Design review: a minibinder for a Saganbacteria nucleotidyltransferase domain

The starting design is a helical minibinder of 92 residues with a long acidic tail. Its target is a polymerase beta nucleotidyltransferase domain-containing protein from Saganbacteria, possibly one domain of a larger protein.

Target sequence: MKKKLNKKDIFKLIRTIVDKSINRVKPQKVILFGSYAYGNPNNDSDVDLLFIKNTKQSNLEKHRFVSSRIDHVLPLDILVKTDFEVDKRLKMGDPFYKEIIKKGRVLYEST

Starting binder sequence: MSVKEQVRKLRRAQARLTAIVWRLIRDFFKEFKKLNPGISSEEVQDMKNLMKEGAIDSIFDIFQAIIKKVREENGEDDDEEEEEEEEEEEEE

The predicted pose of the binder on its target:
Amino acid sequence: MKKKLNKKDIFKLIRTIVDKSINRVKPQKVILFGSYAYGNPNNDSDVDLLFIKNTKQSNLEKHRFVSSRIDHVLPLDILVKTDFEVDKRLKMGDPFYKEIIKKGRVLYEST
Amino acid sequence: MSVKEQVRKLRRAQARLTAIVWRLIRDFFKEFKKLNPGISSEEVQDMKNLMKEGAIDSIFDIFQAIIKKVREENGEDDDEEEEEEEEEEEEE
Repeated sequence: MKKKLNKKDIFKLIRTIVDKSINRVKPQKVILFGSYAYGNPNNDSDVDLLFIKNTKQSNLEKHRFVSSRIDHVLPLDILVKTDFEVDKRLKMGDPFYKEIIKKGRVLYEST
Repeated sequence: MSVKEQVRKLRRAQARLTAIVWRLIRDFFKEFKKLNPGISSEEVQDMKNLMKEGAIDSIFDIFQAIIKKVREENGEDDDEEEEEEEEEEEEE
């Protein structure tokens, strides 16, 4: 009877999910944030991922592009933003993005 | 209270409101999924993500307008927020 993944196993699964998506999504960076990065996740917690992808697609289009190219074996909350969008919010003092950048766990970064 | 301190408090309030709304959206879509098992998990996740993103942006826009008004009434420029990073090193 296997019912609970420990935090280490869940991180391995998250890493695998992200790694498998990279060639299809081609993001600049993927950051894990929220409960699984710096909180206390439970069975109801979503896995919060910020994909930084430089694209001219609309917000809906880029979300669907990424969401359709990643395995949803865990409940994922996916945000897709360009470098420009994140940098703008950081310069304007948005605490939501400040927390992600300061406390988030970078799972992938292109060169 | 100084303008910088007001803005700092507004940013804390923004962060708290965002966290509360984020949680309410998660709880709503958890219940929505239970009541509508025929809707695919992918569709539910798409709706939830769009609502969360919209909430983050709307809360930010409102607080930007509030902060702009506070700065204007005290004779300060909107661009002063970029210097606040150094003063937002607070107890964590």

All structures and binding outcomes here are computational estimates, and none has been measured.

The binder rests on the target mainly through two helices. On the first, Arg11, Gln14 and Ala15 meet the target's Met92 to Pro95 stretch, Trp22 lies against target Phe33 and Phe96, and Lys30 pairs with target Asp44. The second helix runs from target His63 and Ser67, across the strand bearing Asp77 to Lys81, to Arg89 and Met92. Each step mutates the baseline, the best design so far, and is compared with it.

Step 1. Phe60Leu changes a second-helix residue that rests against target Arg89, Met92 and Asp94. The result is a large predicted loss, and the baseline stands. Leucine reaches the same neighbors, so the contacts alone do not explain the drop. A broad, flat ring probably covers the methionine and arginine side chains better than a smaller, branched group.

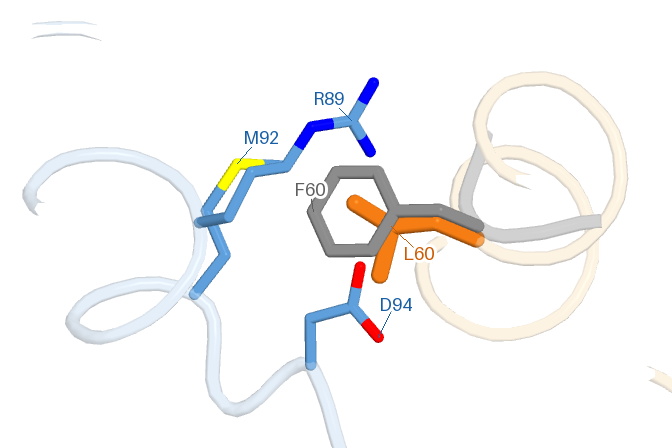
Phe60Leu beside target Arg89, Met92 and Asp94, with the old side chain gray, the new one orange and target residues blue. Each close-up shows one of several predicted models, with close polar atoms joined by dashes; only those that persist from model to model count as bonds in the text.

Step 2. Glu42Lys reverses a charge early in the second helix, where the glutamate only grazes target Ser68. This design is predicted to bind better and becomes the baseline. Lysine merely brushes target Ser67 and Ser68, while binder Lys52 gains a salt bridge to target Asp46. The local contacts explain little, but making a very acidic binder less negative may ease its approach to the target's aspartates.

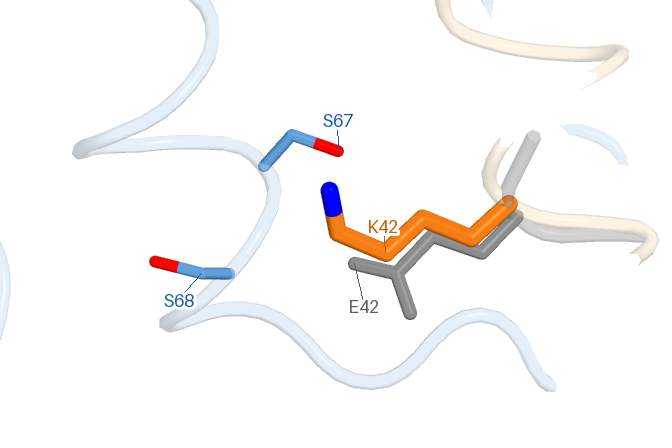
Glu42Lys near target Ser67 and Ser68.

Step 3. Glu82Thr alters a binder loop residue that skims target Lys91, Met92 and Gly93. Predicted binding is about the same, so the mutation is not kept. Threonine makes no lasting contact, which suggests that the glutamate's light touch contributes little.

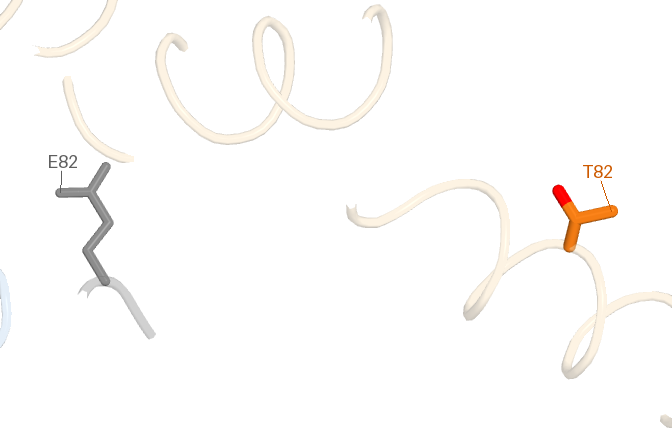
Glu82Thr, with the old binder overlaid on the new pose and no target residue near enough to draw.

Step 4. Phe60Leu+Glu81Val combines the change facing target Arg89, Met92 and Asp94 with one at a loop glutamate that just reaches target Lys91. The pair is computed to be strongly unfavorable and is dropped. Leu60 loses target Met92, Val81 has no stable partner, and binder Gln45 loses its hydrogen bond to the backbone of target Leu76. Phe60Leu alone gives a large predicted loss in step 1, so it is the likely cause.

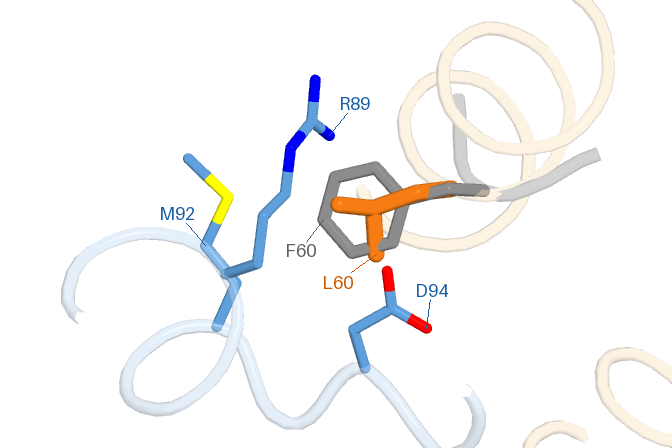
Phe60Leu with target Arg89, Met92 and Asp94.

Step 5. Glu87Asp shortens a third-helix side chain in faint contact with target Lys102. The prediction hardly moves, and the baseline stays. Aspartate keeps the charge without holding on to the target, so that contact appears dispensable.

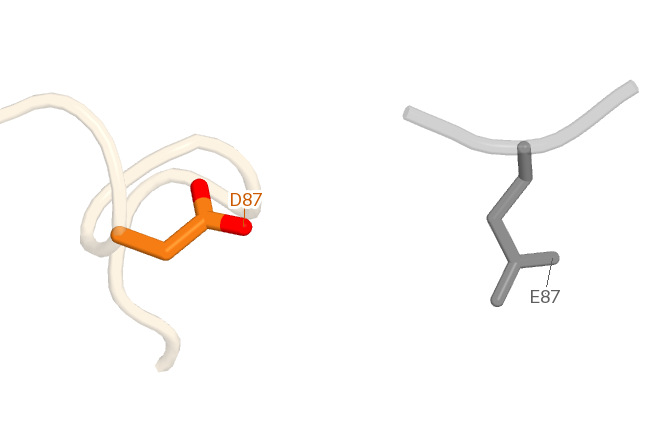
Glu87Asp, with the old binder superposed on the new pose and no target residue in drawing range.

Step 6. Glu53Phe+Ile56Val changes the middle of the second helix. Glu53 lies against target Leu79 and forms a salt bridge with Lys81, while Ile56 touches target Leu79 and Phe96. The pair gives a predicted gain, and both mutations enter the baseline. Phe53 gives up the salt bridge and spreads over target Asp77, Ile78, Leu79 and Phe96, while Val56 retains only Phe96. The ring may cover this largely nonpolar patch as the valine makes room, but the step cannot separate their effects.

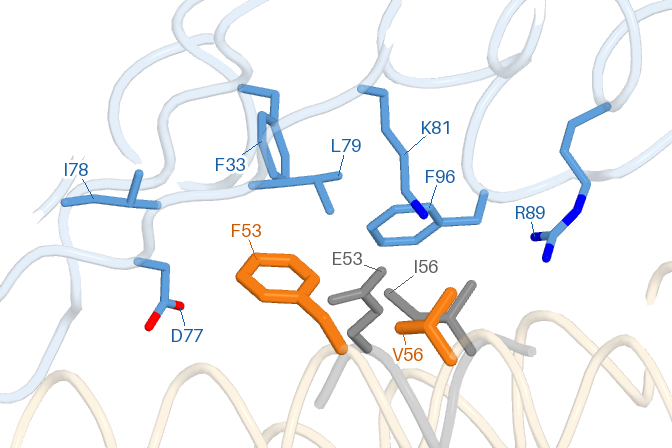
Glu53Phe+Ile56Val among target Asp77, Ile78, Leu79, Lys81 and Phe96.

Step 7. Gln45Met+Glu82Tyr replaces a second-helix glutamine that rests on target Pro75 and hydrogen bonds to His72 and the Leu76 backbone, along with the loop glutamate now lying against target Met92. Predicted binding is essentially unchanged, and neither is kept. Met45 retains Pro75 without the hydrogen bonds, Tyr82 stays on Met92, and binder Lys42 loses contact with target Ser68. The glutamine's bonds may be worth little, or nonpolar contact may make up for them.

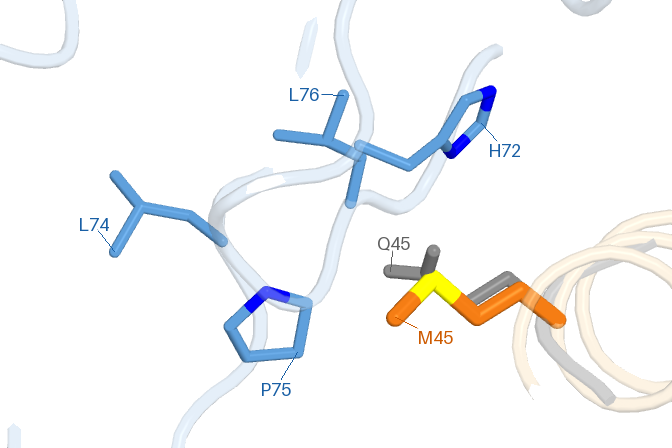
Gln45Met beside target His72, Leu74, Pro75 and Leu76.

Step 8. Asp57Tyr+Glu87Met removes the second-helix aspartate that pairs with target Lys81 and Arg89, and the glutamate at the edge of target Lys102. The design is predicted to bind far worse and is set aside. No reliable pose emerges, so its contacts cannot be read. Putting a bulky, neutral ring between positive charges is the more plausible cause, although neither mutation is tested alone.

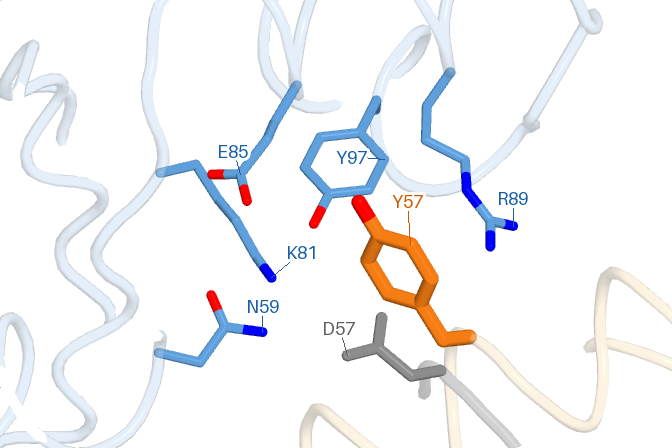
Asp57Tyr with target Asn59, Lys81, Glu85, Arg89 and Tyr97.

Step 9. Lys48Arg changes a second-helix residue that forms salt bridges with target Asp46 and Asp77. The swap is computed to be neutral, leaving the baseline as it is. Arginine preserves the bridges and adds a hydrogen bond to the target's Leu76 backbone, while binder Lys42 slips off target Ser68. Either positive side chain seems to suit this acidic site.

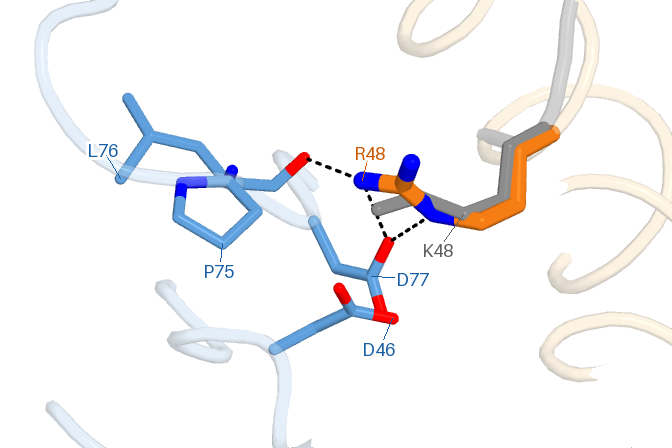
Lys48Arg near target Asp46, Pro75, Leu76 and Asp77.

Step 10. Arg26Ser+Val56Thr alters a first-helix arginine lying against target Asp46 and the valine on target Phe96. There is no clear predicted change, and the pair is not adopted. Ser26 hydrogen bonds to that aspartate, and Thr56, similar in shape to valine, stays on Phe96. Binder Lys30 loses its salt bridge to target Asp44, while binder Arg11 and Lys48 pick up target Pro95 and the Leu76 backbone, respectively. These small shifts may cancel.

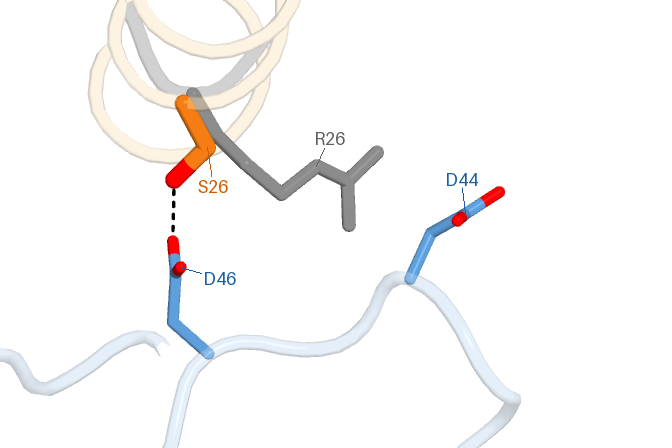
Arg26Ser beside target Asp44 and Asp46.

Step 11. Phe53Glu restores the original residue in place of the ring covering target Asp77, Ile78, Leu79 and Phe96. The design is predicted to bind about as well, and Phe53 stays in the baseline. Glutamate regains the salt bridge to target Lys81 and still touches Leu79. Binder Trp22 now reaches that leucine too, while binder Asn49 loses its hydrogen bond to target His63. Ion pairing and nonpolar packing seem to be comparable options here, so the predicted gain in step 6 cannot be assigned to phenylalanine alone.

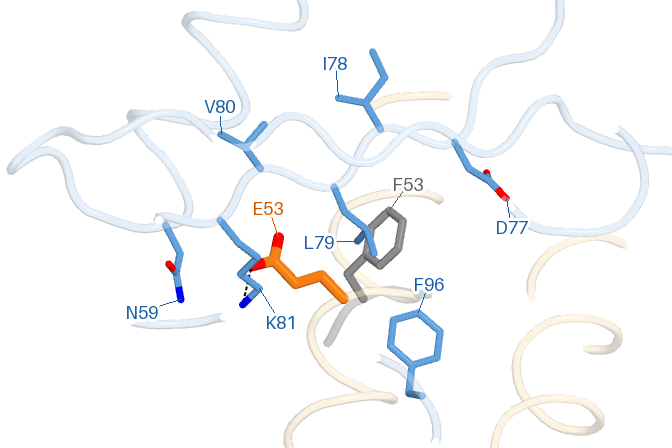
Phe53Glu among target Asp77, Ile78, Leu79, Lys81 and Phe96.

Step 12. Glu84Gln neutralizes a third-helix residue that grazes target Lys98. Predicted binding holds level, and the baseline is retained. Glutamine finds no consistent partner, and binder Arg11 stops packing against target Gly93. The charge at position 84 appears to matter little.

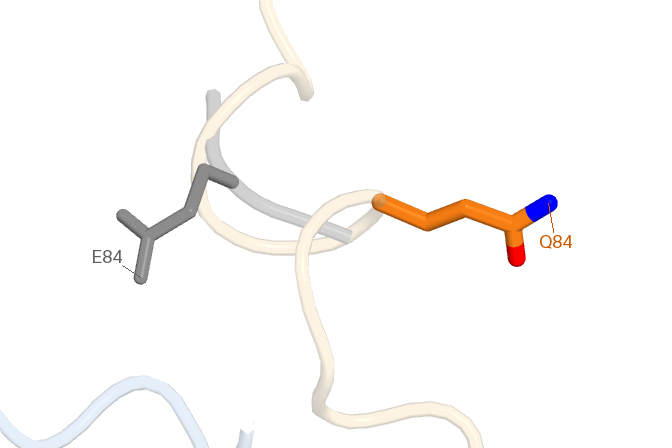
Glu84Gln, with the old binder overlaid on the new pose and no target residue close enough to show.

Step 13. Glu84Tyr puts an aromatic ring at the same position by target Lys98. This is computed to be neither favorable nor unfavorable, and it is not kept. Tyrosine does not settle on the target, probably because the position is too peripheral. Binder Asp57 loses its salt bridge to target Lys81 at no evident cost.

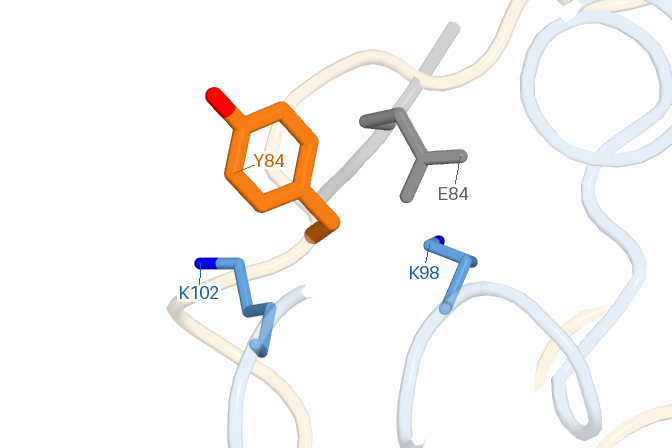
Glu84Tyr near target Lys98 and Lys102, with the old binder superposed on the new pose.

Step 14. Gln14Leu replaces a first-helix residue that hydrogen bonds to target Asp94 and leans on Pro95. The mutation is predicted to destabilize the complex greatly and is discarded. Leucine makes no lasting contact, and the pose shifts. Binder Arg11 loses its bond to the target's Met92 backbone and binder Ala15 leaves Pro95, despite new contacts along the second helix. The glutamine's amide likely holds this end in register, which a hydrocarbon side chain cannot do by hydrogen bonding.

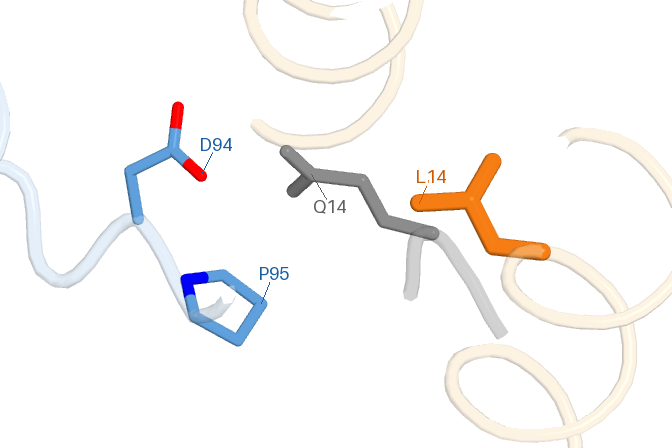
Gln14Leu beside target Asp94 and Pro95.

Step 15. Glu82Tyr, now alone, changes the loop residue resting on target Met92. Neither a gain nor a loss is predicted, so the baseline stands. Tyrosine only brushes target Lys91, and binder Arg11 again loses its packing on target Gly93. With threonine also tolerated, this position seems largely indifferent to side chain.

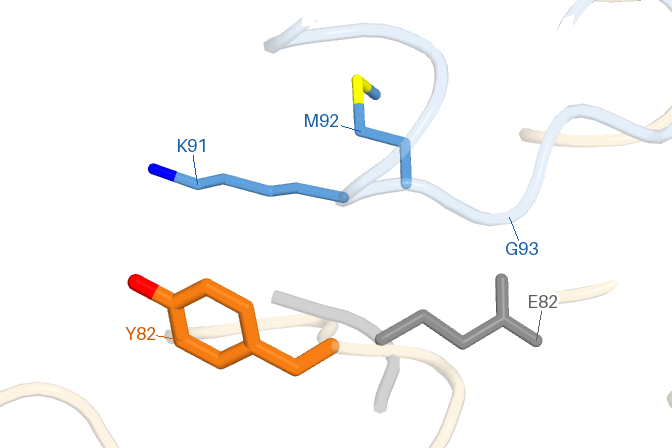
Glu82Tyr near target Lys91, Met92 and Gly93.

Step 16. Gln45Asn shortens the amide side chain that meets target His72, Pro75 and the Leu76 backbone. It is predicted to stabilize the complex and joins the baseline. Asparagine keeps those contacts, adds a hydrogen bond to the target's Leu74 backbone and packs against Leu76. Binder Ser41 reaches target His72 and binder Lys48 bonds to the Leu76 backbone, although binder Asp57 lets go of target Lys81. The shorter, less flexible amide probably fits this exposed backbone more snugly than either glutamine or methionine.

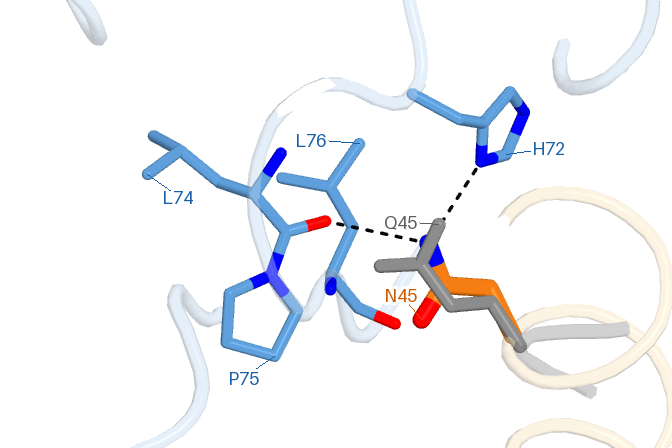
Gln45Asn with target His72, Leu74, Pro75 and Leu76.

Step 17. Arg11Pro+Asp57Glu changes the first-helix arginine that hydrogen bonds to the backbone of target Met92 and Gly93, and the aspartate paired with target Arg89. A large predicted loss follows, and neither mutation is carried forward. The pose moves, Pro11 has no stable contact, and binder Gln14 and Ala15 come away from the target's Asp94 and Pro95. Glu57 now pairs with target Lys81 and contacts Arg89 and Tyr97. Proline is the likelier cause, since it removes the arginine's bonds and can distort a helix, but it is not isolated here.

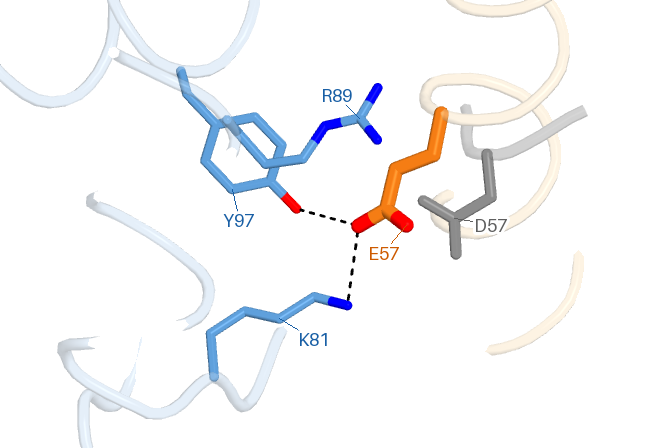
Asp57Glu beside target Lys81, Arg89 and Tyr97.

Step 18. Glu90Asn alters a residue near the binder's tail end that has no regular contact with the target. Predicted binding stays much the same, as does the baseline. Asparagine is equally detached, consistent with a position outside the interface.

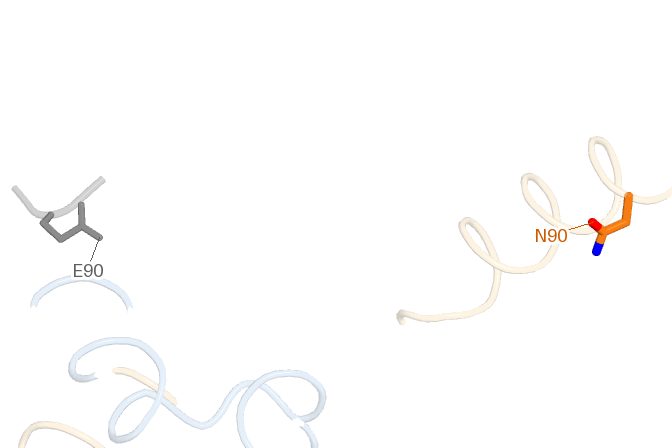
Glu90Asn, with the old binder overlaid on the new pose and no target residue nearby to draw.

Step 19. Arg11Ser puts a small polar residue in place of the arginine bonded to the backbone of target Met92 and Gly93. The design is predicted to bind much worse, so Arg11 stays. Serine only skims target Gly93 and Pro95, and binder Gln14 loses its hydrogen bond to target Asp94. Added contacts from binder Asp57 and Phe60 do not compensate. Serine suits a helix better than proline does, so the arginine's reach and hydrogen-bond donors are probably what both variants lack.

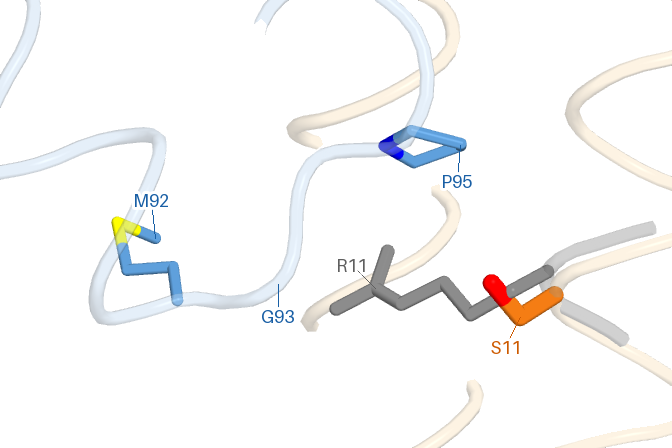
Arg11Ser near target Met92, Gly93 and Pro95.

The best design overall is the baseline from step 16, carrying Glu42Lys+Gln45Asn+Glu53Phe+Ile56Val. It is predicted to bind far better than the starting design, and its interface is modelled with confidence.

Final binder sequence: MSVKEQVRKLRRAQARLTAIVWRLIRDFFKEFKKLNPGISSKEVNDMKNLMKFGAVDSIFDIFQAIIKKVREENGEDDDEEEEEEEEEEEEE

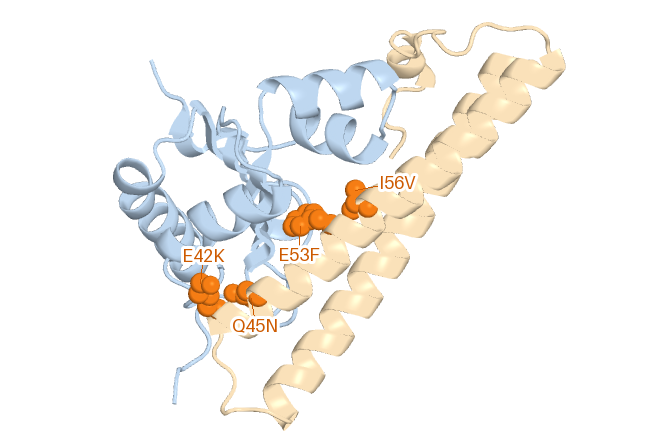
The whole final complex, with the target pale blue, the binder pale orange and side chains that differ from the start as orange spheres.

The predictions favor, above all, preserving the binder's hold on the target's Arg89 to Pro95 region. That means a long hydrogen-bond donor at binder position 11, a polar amide at 14 and an aromatic ring at 60, as Arg11, Gln14 and Phe60 provide. Serine at 11 and leucine at 14 or 60 each give a large predicted loss. Keeping Asp57 opposite target Arg89 and avoiding proline at 11 also look prudent, although that evidence comes from paired mutations.

Along the second helix, the predictions favor lysine over glutamate at 42 and a short amide at 45 against the target's Leu74 to Leu76 backbone. Lysine or arginine serves at 48, facing target Asp46 and Asp77. Position 53 accepts phenylalanine or glutamate, alongside a small branched residue at 56 on target Phe96. Binder Trp22, Asp46, Asn49 and Lys52 also line the modelled interface but remain untested. Substitutions at binder positions 82, 84, 87 and 90 bring no predicted gain, so the acidic tail appears to offer little compared with the first two helices.